Mutations in a minibinder against a DUF4440 domain-containing protein

The starting design was a 67-residue minibinder that lay with its first helix across a DUF4440 domain-containing protein and reached the edges of the site with its second. Structures and outcomes here were all computed by prediction, and none was measured.

Target sequence: MSHQTPKPNELADEWAAAELGGDTASLKGIMADDFVAVGPRGFVLTKEQWISRHEAGNLKYGSFGLDEAEVRIYEDAAIMVCRQTAAGVYEDENGRYDIDESFRATLIFVKQDGSWRLAGLQLSPILGRP

Starting binder sequence: SELDRMPSEILGDFIDMMAAYESEVKKIKEENPGLSEEEIEKRAEELREEYMREFEEELEEYRRARQ

Predicted structure:
């Protein structure tokens, strides 16, 4: 029996859980090979660069979640607009920084070979929030 | 108040920048197996200084705007 593949909402939840746990193996399977992320001030990362955020041991999330999600599906593409919230610590030789963030997030999904993949992420500051 | 606290979008940029830096250092090592560890470290340090200069300018601009 073939296993049912995740739909965009389920895939986003899996992605958030993988981010929370620093689970790079799961991230590699969730994200499209040509994934691109755009950070809250416009810094652009490839899939490999995004995943590497978890490889140096500097980033530790205590929470990471998506809520206020609205999804629109267009055959082999889907767009989710949601709120991404996260808390944790980033620490390296330059210092220790508390993470307490909330961003408007746009997630782009594509269906490839019958499976949904996360192909894009754009983050923006939410106006009027610290 | 947390006036010295880095705003989320600036910290987000810093984290992303450091990921790009570490990824580039990893590529340097993988693509240049004949380089000594000392040569790798020198290239990595030059690259780090370039990234940190850009970040420090961004942080300074943020602090100036809050005055």
């Amino acid at each position: 029996m073939s296993h049912q593949t995740p739909k965009p909402n389920e895939l986003a939840d899996e992605w958030a859980a993988a981010e929370l746990g620093g689970d790079t193996a799961s991230l590699k399977g969730i994200m499209a090979d040509d994934f691109v992320a755009v950070g809250p001030r416009g810094f652009v990362l490839t899939k490999e660069q995004w995943i590497s955020r978890h490889e140096a041991g500097n980033l530790k999330y205590g929470s990471f979640g998506l809520d206020e999600a609205e999804v629109r599906i267009y055959e082999d593409a889907a767009i989710m607009v949601c709120r991404q919230t996260a808390a944790g610590v980033y620490e390296d030789e330059n210092g220790r920084y508390d993470i307490d963030e909330s961003f408007r997030a746009t997630l782009i999904f594509v269906k490839q070979d019958g499976s949904w993949r996360l192909a894009g992420l754009q983050l923006s500051p939410i106006l009027g929030r610290p | 108040s947390e006036l010295d606290r880095m705003p989320s979008e600036i910290l987000g940029d810093f984290i992303d920048m450091m990921a790009a830096y570490e990824s580039e250092v990893k590529k340097i090592k993988e693509e240049n197996p004949g380089l000594s560890e000392e040569e790798i470290e020198k290239r990595a340090e030059e690259l780090r200084e370039e990234y940190m200069r850009e970040f420090e300018e961004e942080l300074e601009e943020y602090r100036r705007a809050r005055q």

Along the first helix, binder Leu11, Phe14 and Ile15 covered a hydrophobic patch formed by target Tyr90, Tyr97 and Ile99. Binder Asp16, Met17 and Ala20 lay against target Phe43, while Ser8 hydrogen-bonded to the backbone of target Asp100. From the second helix, Arg48 and Glu58 formed salt bridges with target Glu93 and Arg41, respectively. Each design was made from, and compared with, the baseline, meaning the best design up to that point. All mutations were in the binder.

The Leu11→Met variant was predicted to be a weaker binder than the baseline. Leucine had rested against target Tyr97 and Ile99, but with methionine the complex could not be placed reliably. A longer, more flexible chain may have fitted this patch less snugly, despite being hydrophobic too. The starting design remained the baseline.

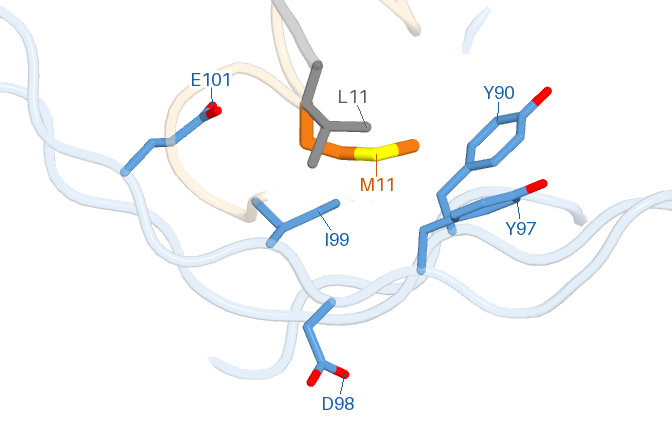
Leu11→Met near target Tyr97 and Ile99, with the old side chain in gray, the new one in orange and target residues in blue. In every panel, a dashed line is a polar contact in that particular model; only those that persist from model to model count as bonds in the text.

For Ile15→Thr, predicted affinity was compromised. Isoleucine had sat against target Tyr90 and Ile99, and the threonine design gave no dependable binding pose. Threonine keeps the branching but is smaller and carries a hydroxyl, which probably suited these nonpolar neighbors poorly. Ile15 was retained.

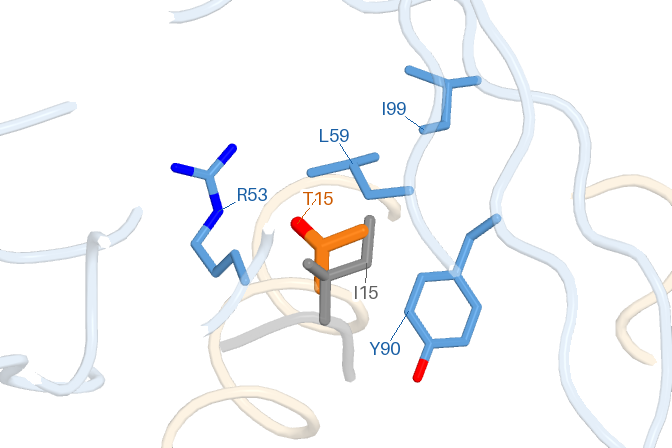
Ile15→Thr with target Arg53, Leu59, Tyr90 and Ile99.

As a result of Glu22→His, a large amount of predicted affinity was gained. The glutamate had made no lasting contact, whereas histidine settled against target Ala56. Salt bridges also appeared between binder Asp16 and target Arg53, and between binder Lys27 and target Glu48. The ring may have helped seat this end of the helix, and removing a negative charge near an acidic stretch of the target could have contributed. This design became the baseline.

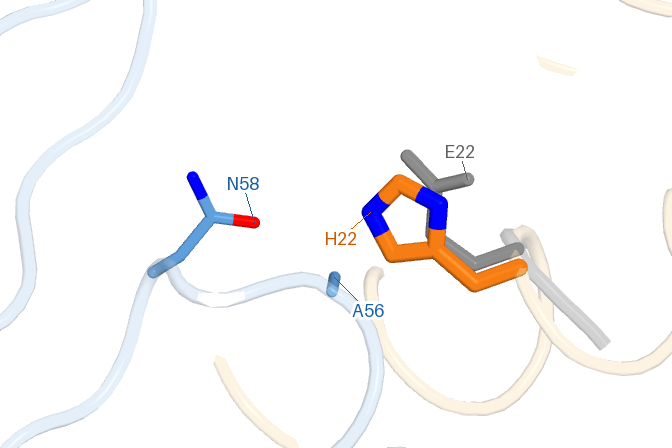
Glu22→His beside target Ala56 and Asn58.

In the double mutant Met17→Phe and Met52→Ile, predicted target binding was diminished. Position 17 still lay on target Phe43, and position 52, in the second helix, still only grazed target Asn94. Binder Asp13 gained a salt bridge to target Arg41, while Asp16 lost its bridge to target Arg53. The new ring thus found no additional partner, but the loss could not be assigned to either mutation alone. Both were dropped.

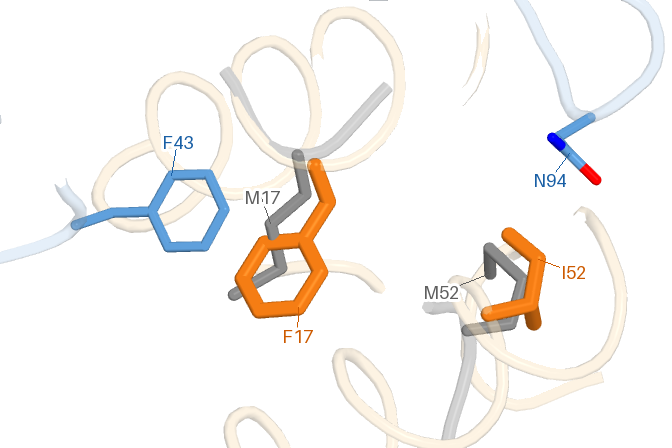
Met17→Phe and Met52→Ile with target Phe43 and Asn94.

The variant carrying Gly12→Gln and Asp16→Asn was a stronger binder than the baseline in the prediction. Glycine had only brushed target Pro40; glutamine reached across target Pro40, Phe103 and Leu123 and hydrogen-bonded to target Glu101. Asn16 stayed against target Phe43 and Leu45 but gave up the salt bridge to Arg53. Filling the space at position 12 was a plausible source of the gain, and a neutral amide at 16 may have been easier to bury than a charge. Their shares were not separated, and both were carried forward.

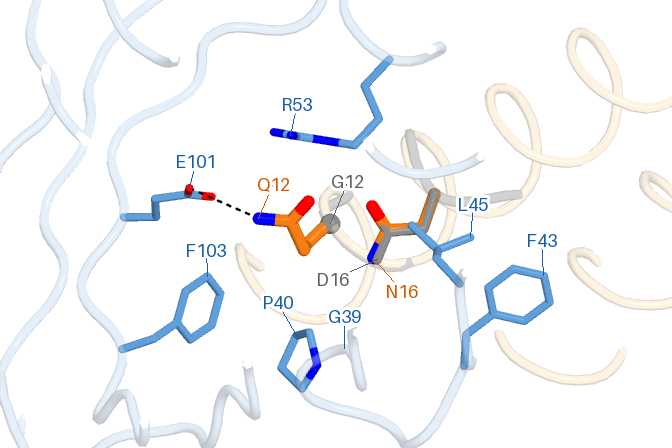
Gly12→Gln and Asp16→Asn among target Pro40, Phe43, Leu45, Arg53, Glu101 and Phe103.

With Met18→Asn and Tyr62→Glu together, expected affinity fell. Position 18 exchanged nonpolar contact with target Tyr90 for a hydrogen bond, and position 62 exchanged packing against target Arg41 for a salt bridge. Binder Phe14 picked up target Tyr97, but His22 left target Ala56 and Arg48 lost its bridge to target Glu93. Polar groups must shed water to pair up, so the new bonds may not have repaid the lost packing. Neither mutation was kept.

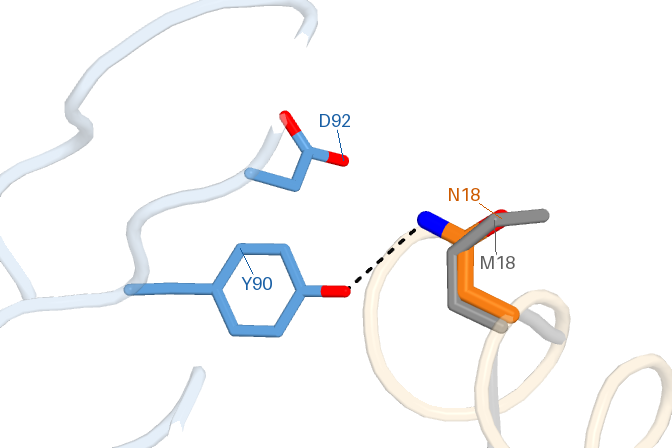
Met18→Asn next to target Tyr90 and Asp92.

The combination of Met6→Arg and Lys26→Gln brought a large loss of predicted affinity. Met6, in the loop before the first helix, had leaned on target Tyr97, and Lys26 had been in marginal contact with target Glu55. The variant had no trustworthy pose from which to read new contacts. Putting a charge at a hydrophobic contact and removing one near a glutamate were both possible causes. The baseline stood.

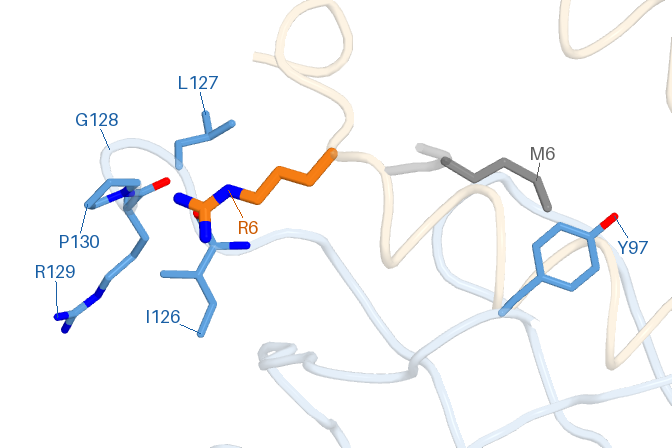
Met6→Arg, with the variant superimposed on the earlier design's pose, near target Tyr97 and the segment from Ile126 to Pro130.

Mutant Leu11→Val showed reduced binding in the model. Valine still touched target Tyr97 but no longer reached Ile99. Binder Glu9 and Phe14 gained contacts with target Phe103 and Tyr97, respectively, while the hydrogen bonds from Ser8 to target Asp100 and from Ala19 to target Ser52 disappeared, as did the His22 contact with target Ala56. Since methionine had also fared worse, the site appeared to depend on leucine's particular length and shape. Leu11 stayed.

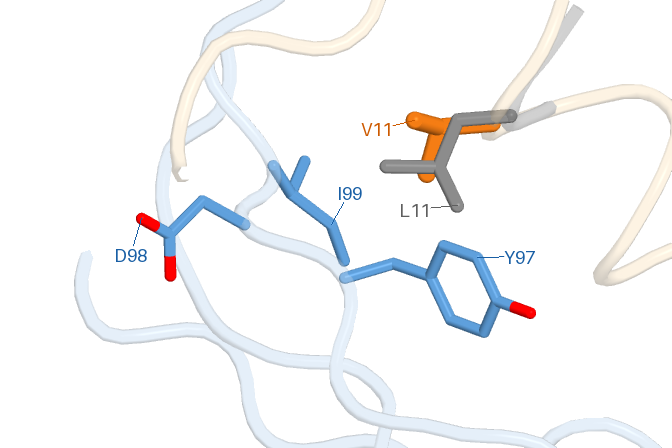
Leu11→Val with target Tyr97, Asp98 and Ile99.

The Lys27→Ile variant was about the same as the baseline in predicted binding. The salt bridge to target Glu48 was lost, and isoleucine found no regular partner in its place. That bridge apparently added little, as is common for ion pairs at the rim of an interface, where water competes. The mutation was not adopted.

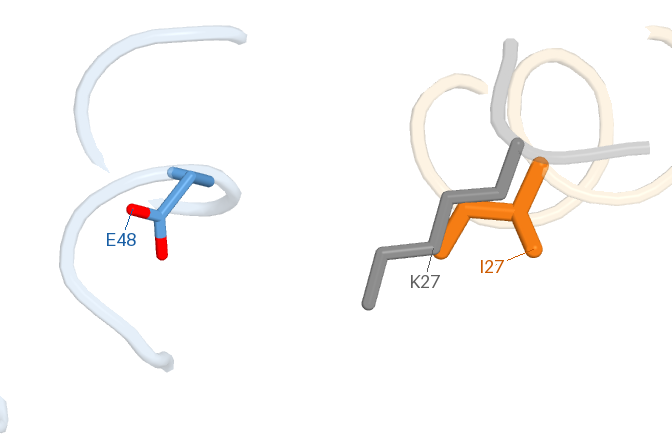
Lys27→Ile opposite target Glu48.

Computed affinity was compromised for Ile15→Lys paired with Glu24→Ala. Lysine kept contact with target Tyr90 and formed a salt bridge with target Glu101, but it lost Ile99 and brought its positive charge close to target Arg53. Position 24 was clear of the target before and after. Binder Phe14, His22 and Lys26 made new contacts, while Ser8 and Ala19 lost their hydrogen bonds. Together with the threonine result, this suggested that position 15 preferred a nonpolar side chain, although a contribution from Ala24 could not be excluded. Both mutations were discarded.

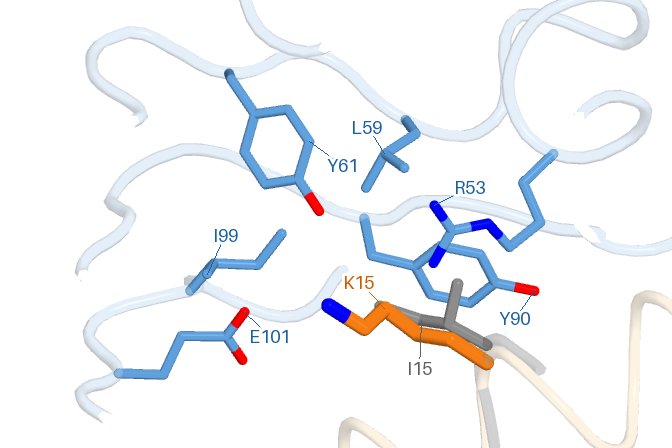
Ile15→Lys surrounded by target Arg53, Leu59, Tyr61, Tyr90, Ile99 and Glu101.

With Ser23→His, predicted affinity was neither appreciably gained nor lost. Serine had touched target Gln49, and histidine extended that contact to Glu48; binder Leu3 also met target Tyr97. This polar edge seemed to have room for a ring without rewarding it. The baseline kept its serine.

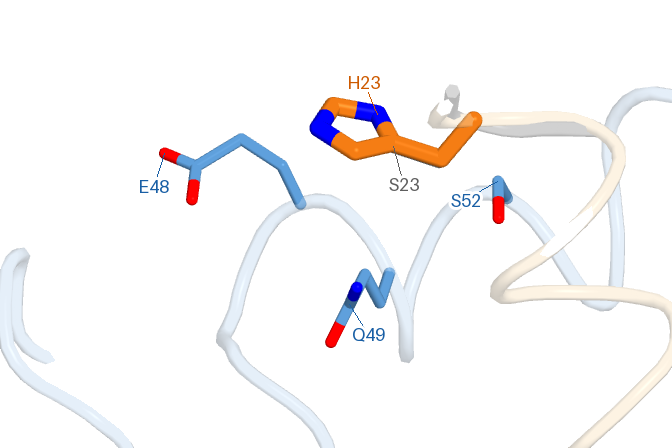
Ser23→His by target Glu48, Gln49 and Ser52.

In mutant Glu24→Tyr, modelled binding was essentially preserved. Neither side chain engaged the target consistently, and the only contact lost was that of binder Ile10 with target Arg41. Charge and size probably mattered little at a position that stayed out of the interface. Glu24 was left in place.

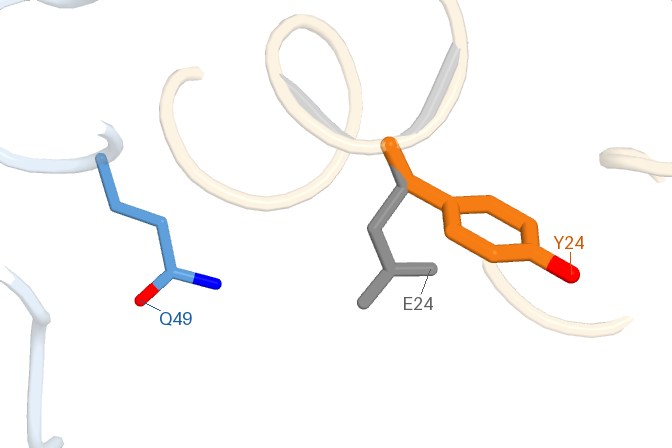
Glu24→Tyr with target Gln49.

The Ala19→Gly variant was expected to bind more strongly than the baseline. Alanine had pressed against target Arg53 and made a backbone hydrogen bond to Ser52, whereas glycine only skimmed target Gln49, Ser52 and Arg53. Binder Arg48 gained a salt bridge to target Asp92. The local contacts did not explain the improvement, and glycine usually destabilizes a helix. Removing the methyl group may have relieved crowding and let neighboring residues settle better. This design became the baseline.

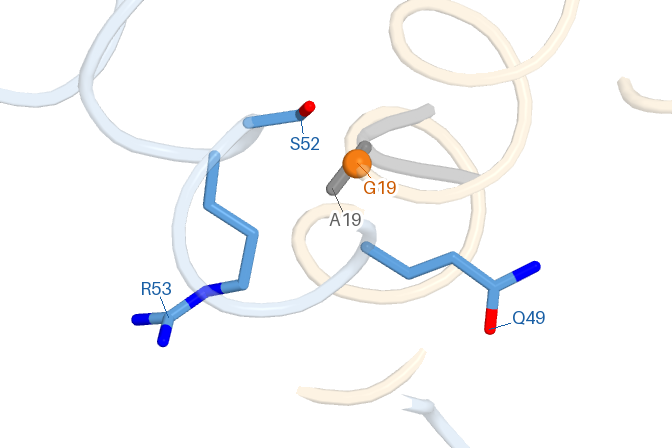
Ala19→Gly facing target Gln49, Ser52 and Arg53.

For Phe14→Tyr, predicted affinity was more or less unaltered. The ring stayed on target Tyr90 and now also touched Asp92, with hydrogen bonds to target Asp92 and Asn94. Meanwhile binder Arg48 lost its bridge to Asp92, so the added hydroxyl may simply have traded one polar interaction for another. Phe14 was retained.

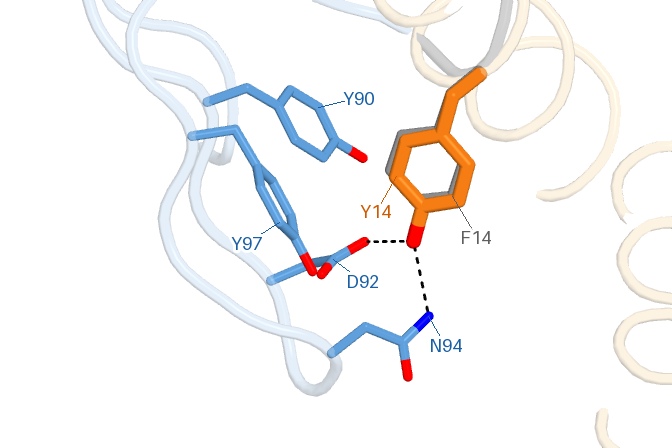
Phe14→Tyr among target Tyr90, Asp92, Asn94 and Tyr97.

As a result of Met18→Leu, predicted affinity was lost. Both side chains lay against target Tyr90, but a hydrogen bond that binder Asn16 made to target Arg53 in the baseline disappeared. The contacts at position 18 gave no clear reason. Methionine's long, unbranched chain may have followed the ring better than leucine, or the asparagine tried earlier, could. Met18 stayed.

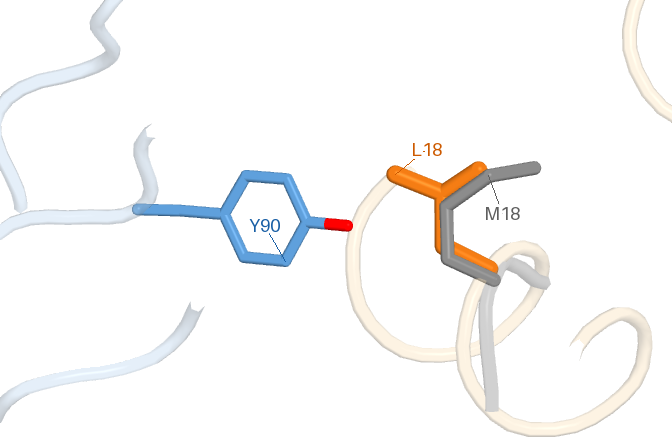
Met18→Leu against target Tyr90.

Mutant Ser23→Ala left computed binding roughly intact. Alanine touched target Glu48 as well as Gln49, and binder Tyr62 regained contact with target Arg41. With serine, histidine and alanine performing alike, neither the hydroxyl nor side-chain size seemed important here. The baseline did not change.

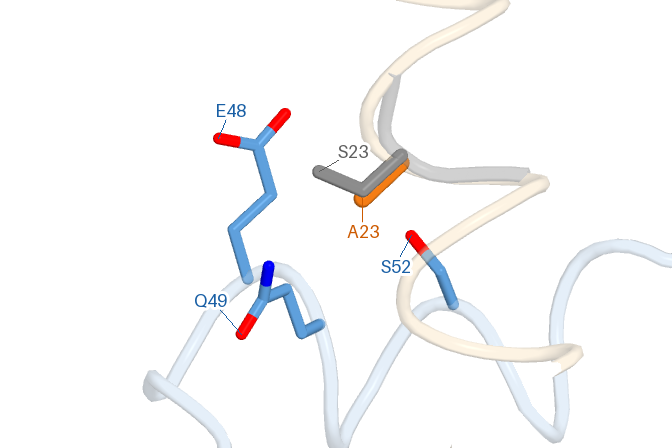
Ser23→Ala near target Glu48, Gln49 and Ser52.

The best design overall carried Gly12→Gln, Asp16→Asn, Ala19→Gly and Glu22→His, all in the first helix. It was predicted to bind far better than the starting design, and its interface was modelled with confidence.

Final binder sequence: SELDRMPSEILQDFINMMGAYHSEVKKIKEENPGLSEEEIEKRAEELREEYMREFEEELEEYRRARQ

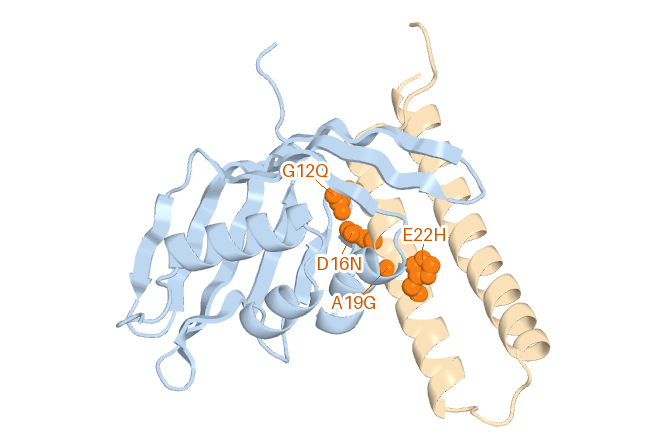
The whole final complex, with the target in pale blue, the binder in pale orange and side chains that differ from the start as orange spheres.

For this target, the predictions favored a helix with closely fitted nonpolar side chains over target Tyr90, Tyr97 and Ile99: leucine at binder position 11, isoleucine at 15, methionine at 18 and an aromatic ring at 14. Methionines at 6 and 17, on target Tyr97 and Phe43, were also favored, though their replacements were tested only alongside other mutations. Further gains came from glutamine at 12, reaching target Phe103 and Glu101, together with asparagine at 16 beside target Phe43 and Arg53. Glycine was preferred over alanine at 19, facing target Ser52 and Arg53, and histidine over glutamate at 22, against target Ala56. Binder positions 23, 24 and 27 were tolerant of the changes tried there alone.

The predictions argued against polar or charged residues on the hydrophobic patch, and against assuming that one hydrophobic side chain could stand in for another at binder positions 11 and 18. They also gave little reason to add hydrogen bonds or salt bridges at the expense of packing, since designs that made that trade had lower predicted affinity.